# Shaping an antibody Fv against a STAS/SEC14 domain protein

The target is a STAS/SEC14 domain-containing protein from Clostridiaceae: MLIKDVKGMYEIKVDTTRCISYEKNTGFWTAEDFKRFHNDYVNKVVPSFKGKKWAKCADLTEYKVSTIVDEVNELNTYCEKNGFVAAALIVSSAVVKMQMNRAVKGNGVNPVAFTDLAEADAWLKGQGF

The starting Fv, numbered sequentially along each chain: VH: QVQLLESGAVLARPGTSVKISCKASGFTSKGDISHWVKQRPGQGLEWIGGNFPQDGFSMYDPKFQGRVTITADTSTSTVFMELSSLRSEDTAVYYCARSLLNGFDYWGQGTLVTVSS VL: DIQMTQSPSSLSASVGDRVTITCKASQDIKDHLSWYQQKPEKAPKSLIYYADILADGVPSRFSGSGSGTDYTLTISSLQPEDFATYYCLQNSGVPLTFGGGTKVEIK

Predicted complex (target, then binder):
Amino acid sequence: MLIKDVKGMYEIKVDTTRCISYEKNTGFWTAEDFKRFHNDYVNKVVPSFKGKKWAKCADLTEYKVSTIVDEVNELNTYCEKNGFVAAALIVSSAVVKMQMNRAVKGNGVNPVAFTDLAEADAWLKGQGF
Amino acid sequence: QVQLLESGAVLARPGTSVKISCKASGFTSKGDISHWVKQRPGQGLEWIGGNFPQDGFSMYDPKFQGRVTITADTSTSTVFMELSSLRSEDTAVYYCARSLLNGFDYWGQGTLVTVSS
Amino acid sequence: DIQMTQSPSSLSASVGDRVTITCKASQDIKDHLSWYQQKPEKAPKSLIYYADILADGVPSRFSGSGSGTDYTLTISSLQPEDFATYYCLQNSGVPLTFGGGTKVEIK
Repeated sequence: MLIKDVKGMYEIKVDTTRCISYEKNTGFWTAEDFKRFHNDYVNKVVPSFKGKKWAKCADLTEYKVSTIVDEVNELNTYCEKNGFVAAALIVSSAVVKMQMNRAVKGNGVNPVAFTDLAEADAWLKGQGF
Repeated sequence: QVQLLESGAVLARPGTSVKISCKASGFTSKGDISHWVKQRPGQGLEWIGGNFPQDGFSMYDPKFQGRVTITADTSTSTVFMELSSLRSEDTAVYYCARSLLNGFDYWGQGTLVTVSS
Repeated sequence: DIQMTQSPSSLSASVGDRVTITCKASQDIKDHLSWYQQKPEKAPKSLIYYADILADGVPSRFSGSGSGTDYTLTISSLQPEDFATYYCLQNSGVPLTFGGGTKVEIK
């Protein structure tokens, strides 16, 4: 299943064989951009996994970090209650990679950042995906 | 609304050490990096190194490794830079800065260090 | 280490002029580039990050562009308060590196 944002801020490719949601996120997001993303996850992506455990692989190499933290946390909480257990993030800066991998860990999903897609995929395989 | 306040100017002798502080106010962040930047009189900006205050990991430009130590005290929201074995070429303004996955969003006022005979 | 080559090193301009400053990286930095303004005896001030995103409170006459290795800061109509030194910074890799600076002077 392929979901494309009407404004081109994201694409989501759902692989129900591996149980991975692949994201490509682009640009500087507004709250309205995130609301469309949230609705696509709740209404399309999460139901497609049919209660199985699933992971994200997010290409953030063209994503410009924004200030929508509460909205991000809300969706992450929803996904975690609905089978989401692992996230790989692909970034284009070694500095950003270090920063994301040194963030304080909580009880929920703790994403792991990579600068190489092959490393991210290998890590997801090691997580059982 | 974020402010970075650096400690006052320092007069130091060659061969001694100096420790500069940078206190953050109005700011709470996860995963930010605290940076230190050197500017010699009439010259450009030079990155010295950075620190992740949450876990204390430091990284340095190789040109400064071995003489500089960057540390953080999260209980006081303060980051420190200590420069040892001072020489005349260490006479400069030292800026602290903070980044939130972007460029340096916030800068301190600068601390003049003068190393003289 | 990623080398940042900033040009010109200085320029003279009049109020109202369009000013263009460039930074070239020794390798692809994937838009991890920011621009700073510094006035004499003052701390640098953020202008632009991620190559083209204006920092809060920065006038719209400032813009950033470019990709890959080539990046540009543009001031569309120079104002009296814009006479300053400008620096680029890459944060794609460690060590972080500044361009050599561009001094914009009154003609």

All structures and outcomes here come from computation rather than laboratory measurement.

## The CDR1 loops

Round 1 changes H to Y at light position 32, where the histidine hydrogen-bonds to target S92 and rests against S92 and S93. The change is predicted to boost binding. Tyrosine gives up the hydrogen bond but still touches both serines and also reaches target V96, so added hydrophobic contact may outweigh the loss. This design becomes the baseline.

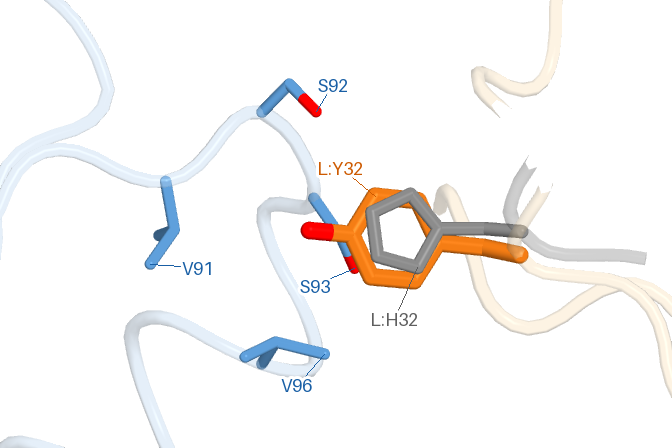
H to Y at light position 32, with the old side chain gray, the new one orange, and target S92, S93 and V96 blue. In every panel, a dashed line is a polar contact in that particular model; some don't hold up in repeat predictions, and the text doesn't count them.

Round 2 tries K to S at heavy position 30. The lysine lies against target A103 and hydrogen-bonds to the backbone of K105. The variant scores below the baseline and is dropped. Serine touches target V104 instead, and is probably too short to make the lysine's bond.

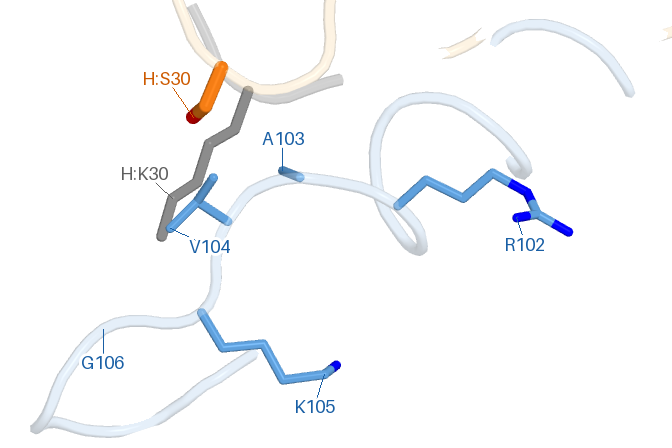
K to S at heavy position 30, near target A103, V104 and K105.

## The CDR2 loops and their neighbors

Round 3 combines G to Y at heavy position 31, D to Q at heavy 55, Y to Q at light 32 and D to E at light 52. Heavy G31 bonds through its backbone to target Q99, and light Y32 covers target S92, S93 and V96. Heavy D55 and light D52 form salt bridges with target R102 and K64, respectively. By the model, the variant is far less likely to bind, so the baseline stays. No reliable binding geometry emerges. Removing the charge opposite R102 may contribute, but no change is isolated.

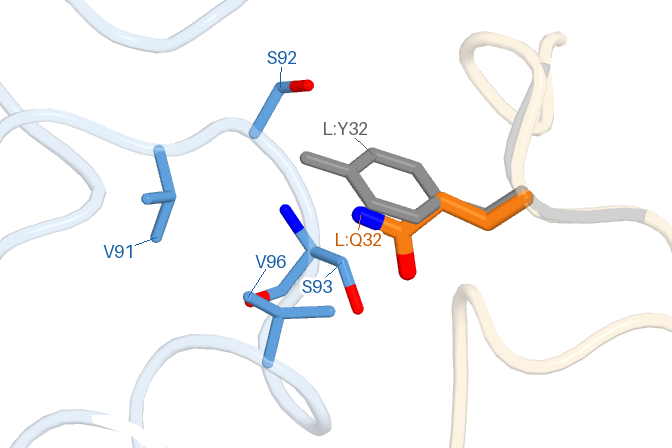
Y to Q at light position 32, laid onto the baseline pose beside target S92, S93 and V96.

Round 4 makes G to P at heavy position 31, F to Y at heavy 52, F to L at heavy 57 and Y to T at light 32. Heavy F52 sits on target M98, Q99 and R102, heavy F57 grazes M98 and R102, and the other two have the contacts just described. This is expected to be a much weaker binder and is set aside. The model cannot place it with confidence. Proline's restricted backbone may suit the bond to Q99 poorly, though that is only one candidate.

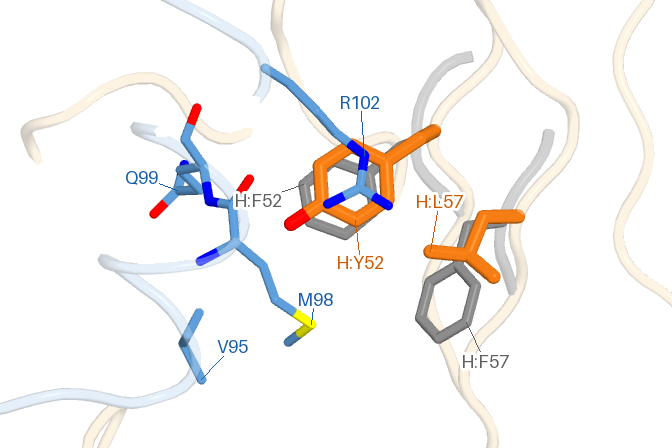
F to Y at heavy position 52 and F to L at heavy 57, laid onto the baseline pose near target M98, Q99 and R102.

## The CDR3 loops and the target helix

Round 5 changes G to V at light position 93, which only brushes target V95. This is predicted to diminish binding, and glycine stays. Valine's contact with V95 is just as faint, while heavy Q54 loses target R102 and heavy L101 loses target M100. A stiffer loop may shift the whole Fv, but the local contacts offer no explanation.

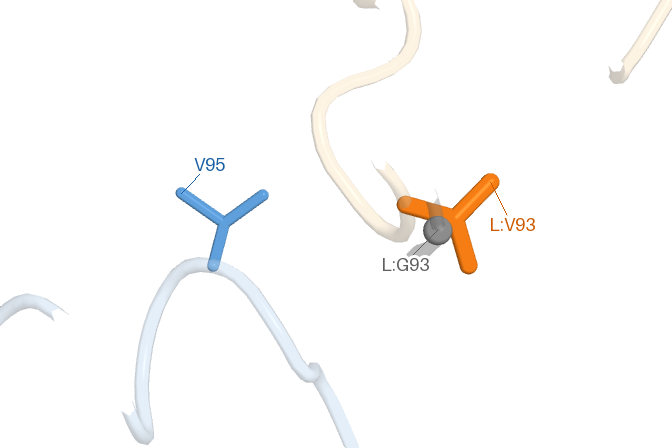
G to V at light position 93, beside target V95.

Round 6 brings G to M at heavy position 31, F to L at heavy 52 and N to K at light 91. The backbones of heavy G31 and light N91 bond to target Q99 and S93, respectively, and heavy F52 covers target M98, Q99 and R102. The variant scores far below the baseline and is discarded. Methionine keeps its backbone bond and adds target A103, and leucine keeps the phenylalanine's partners, but lysine loses the bond to S93. Heavy Q54 also leaves R102. These lost bonds may matter more than the added contact.

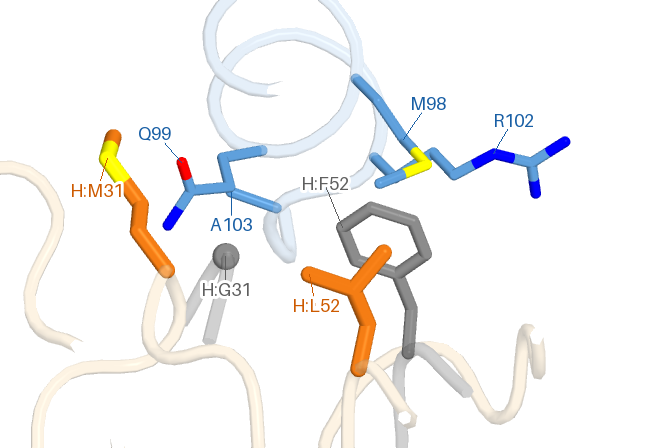
F to L at heavy position 52 and G to M at heavy 31, with target M98, Q99, R102 and A103.

Round 7 tests L to V at heavy position 101, Y to F at light 32 and N to S at light 91. The leucine contacts target Q99 and M100, while both light residues engage the patch around target S93. The set is predicted to diminish binding sharply and is not kept. Both light positions retain their contacts, whereas valine touches only target V65. Losing reach to the helix is a plausible cause, though unproven.

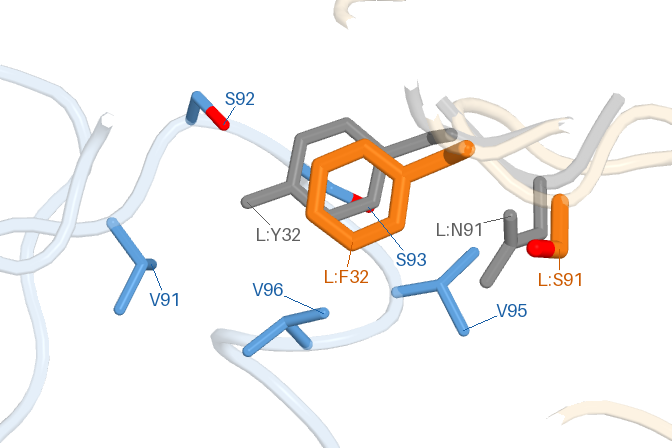
Y to F at light position 32 and N to S at light 91, with target S92, S93 and V96.

Round 8 introduces L to Q at heavy position 101, F to H at heavy 104 and G to S at light 93. The leucine rests on target Q99 and M100, the phenylalanine has no lasting target contact, and the glycine skims target V95. A weaker binder is expected, so the baseline holds. Glutamine keeps Q99 but loses M100, and the other two gain nothing. Perhaps a polar amide is a poor partner for that greasy methionine.

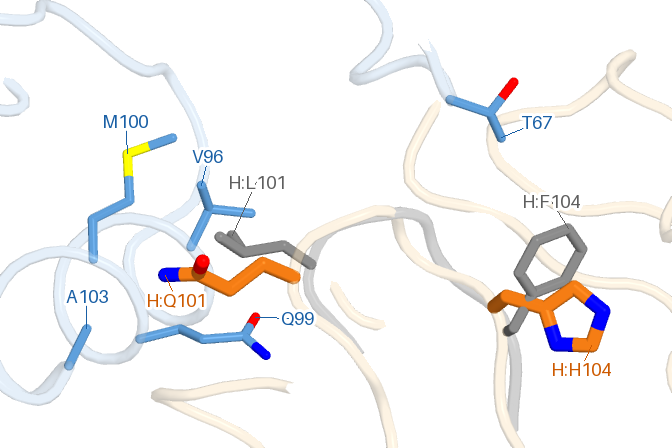
L to Q at heavy position 101 and F to H at heavy 104, with target T67, Q99 and M100.

## Around target K64, T67 and R102

Round 9 changes F to T at heavy position 52, Y to W at light 50, I to Q at light 53 and S to Y at light 92. Heavy F52 lies on the target helix, light Y50 on target K64 and V65, and light I53 on target F28 and K64. The backbone of light S92 bonds to target S93 and A94. The model makes this variant far less likely to bind, and it is dropped. It has no dependable pose, so the damage cannot be traced to one site.

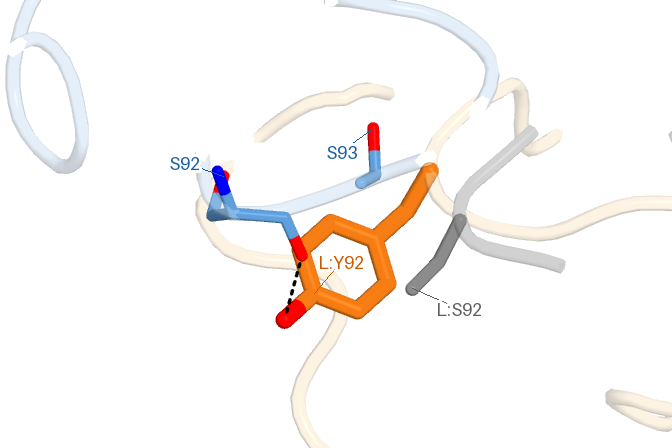
S to Y at light position 92, near target S92 and S93.

Round 10 makes a single change, F to S at heavy position 104, which has no steady partner on the target. The variant scores about level with the baseline, which is retained. Serine makes no steady contact either, suggesting that this side chain matters little to the interface.

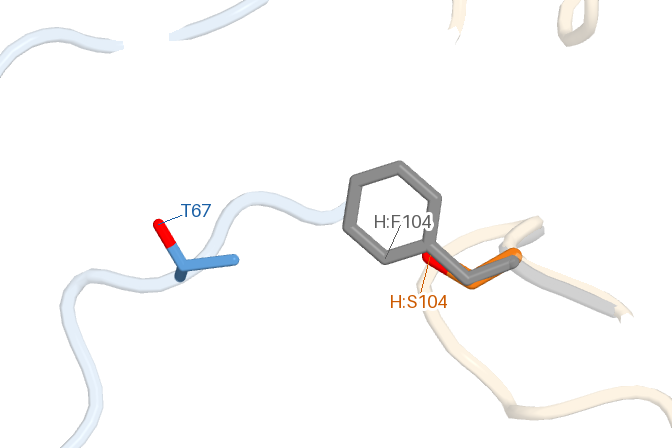
F to S at heavy position 104, with target T67.

Round 11 changes D to Y at heavy position 55, where the aspartate lies against target R102 and forms a salt bridge with it. The result is expected to be a far weaker binder, and aspartate stays. No trustworthy pose is found, but this time a single change is responsible. The lost charge, the added bulk or both probably explain it, consistent with round 3, which also removes this charge.

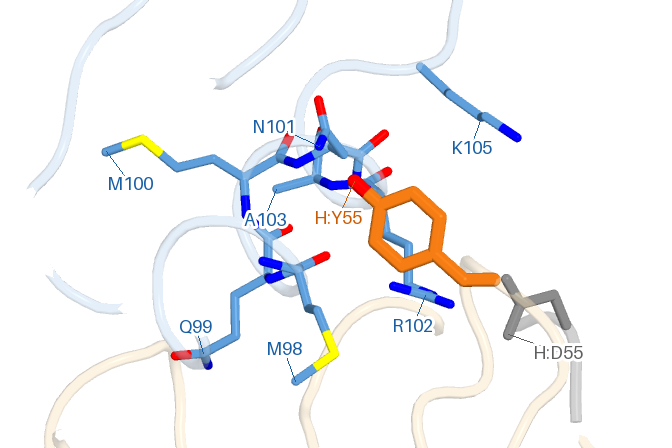
D to Y at heavy position 55, laid onto the baseline pose around target R102.

## Heavy CDR3 and the interface rim

Round 12 combines L to Y at heavy position 101, N to Q at heavy 102, K to S at light 30 and Y to H at light 32. Beforehand, heavy L101 touches target Q99 and M100, heavy N102 target V65, light K30 target S92, and light Y32 target S92, S93 and V96. Together the changes are predicted to boost binding, and all enter the baseline.

Heavy Y101 spans target V65, Q99 and M100 and bonds to Q99 through its backbone, while heavy Q102 hydrogen-bonds to the backbone of V65. Light S30 hardly reaches target S92, and light H32 regains its original bond. Since round 1 favors tyrosine at light 32, the gain plausibly comes from heavy CDR3, though no variant isolates it.

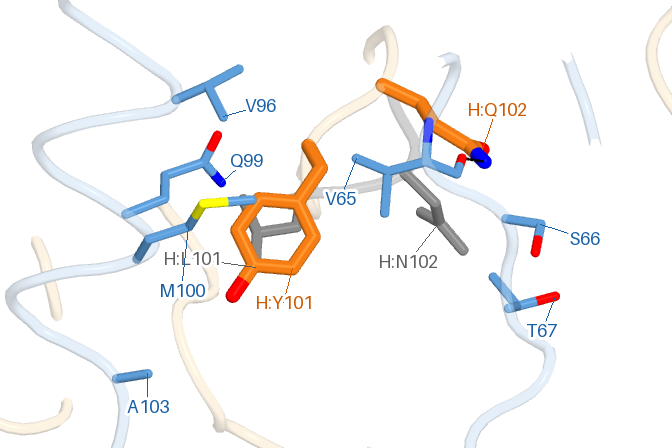
L to Y at heavy position 101 and N to Q at heavy 102, with target V65, Q99 and M100.

Round 13 tries Y to R at heavy position 101, Q to H at heavy 102 and G to E at light 93. The heavy pair holds target V65, Q99 and M100, and the glycine grazes target V95. Binding is predicted to diminish, so none is kept. Arginine and histidine touch only V65, and glutamate still just grazes V95. Heavy L100 gains a backbone bond to Q99, which apparently cannot replace the lost helix contacts and the bond to V65.

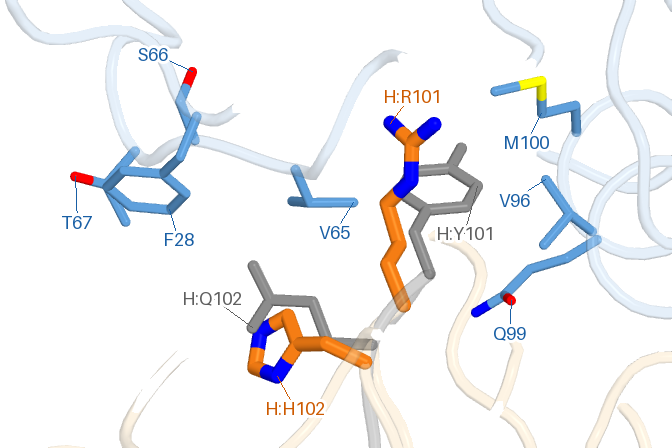
Y to R at heavy position 101 and Q to H at heavy 102, with target V65, Q99 and M100.

Round 14 makes K to R at heavy position 30, Q to F at heavy 54 and D to G at light 31. The lysine contacts target A103 and V104, the glutamine contacts V104, and the aspartate forms a salt bridge with target K64. This variant scores above the baseline and replaces it. Arginine only skims target R102 and V104, and neither phenylalanine nor glycine has a steady partner. Heavy D55 settles against R102 again, but the contacts do not clearly explain the gain.

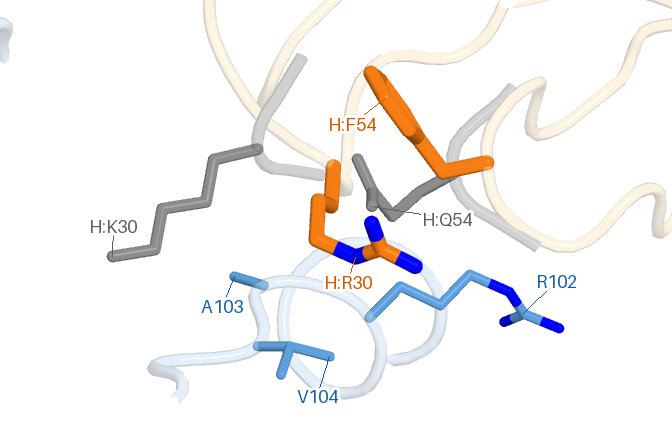
K to R at heavy position 30 and Q to F at heavy 54, with target R102, A103 and V104.

## The interface as a whole

The round 14 design is the best overall, expected to be a far stronger binder than the start: VH: QVQLLESGAVLARPGTSVKISCKASGFTSRGDISHWVKQRPGQGLEWIGGNFPFDGFSMYDPKFQGRVTITADTSTSTVFMELSSLRSEDTAVYYCARSLYQGFDYWGQGTLVTVSS VL: DIQMTQSPSSLSASVGDRVTITCKASQDISGHLSWYQQKPEKAPKSLIYYADILADGVPSRFSGSGSGTDYTLTISSLQPEDFATYYCLQNSGVPLTFGGGTKVEIK

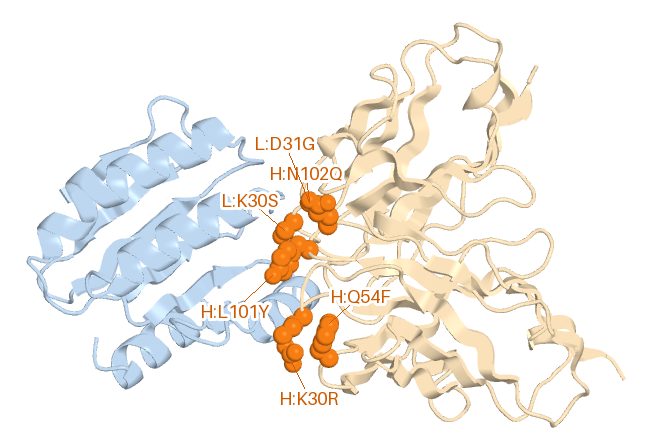
The final complex, with the target pale blue, the binder pale orange and side chains that differ from the start as orange spheres.

The predictions favor a binder that holds both the target helix around Q99 and the loop at K64 and V65. On the heavy chain, that means aspartate at 55 facing target R102, phenylalanine at 52 on the helix, and tyrosine at 101 with glutamine at 102 linking helix and loop. The backbones of heavy G31, S99 and Y101 all bond to target Q99.

On the light chain, the favored design keeps aromatic Y50, acidic D52 and hydrophobic I53 around target K64, a histidine or tyrosine ring at 32, and backbone bonds from N91 and S92 to the target's S93 and A94 stretch. Many of these preferences rest on grouped changes and remain tentative.

The predictions argue most directly against tyrosine at heavy 55, serine at heavy 30 and valine at light 93, and less directly against any residue at heavy 101 that gives up target M100.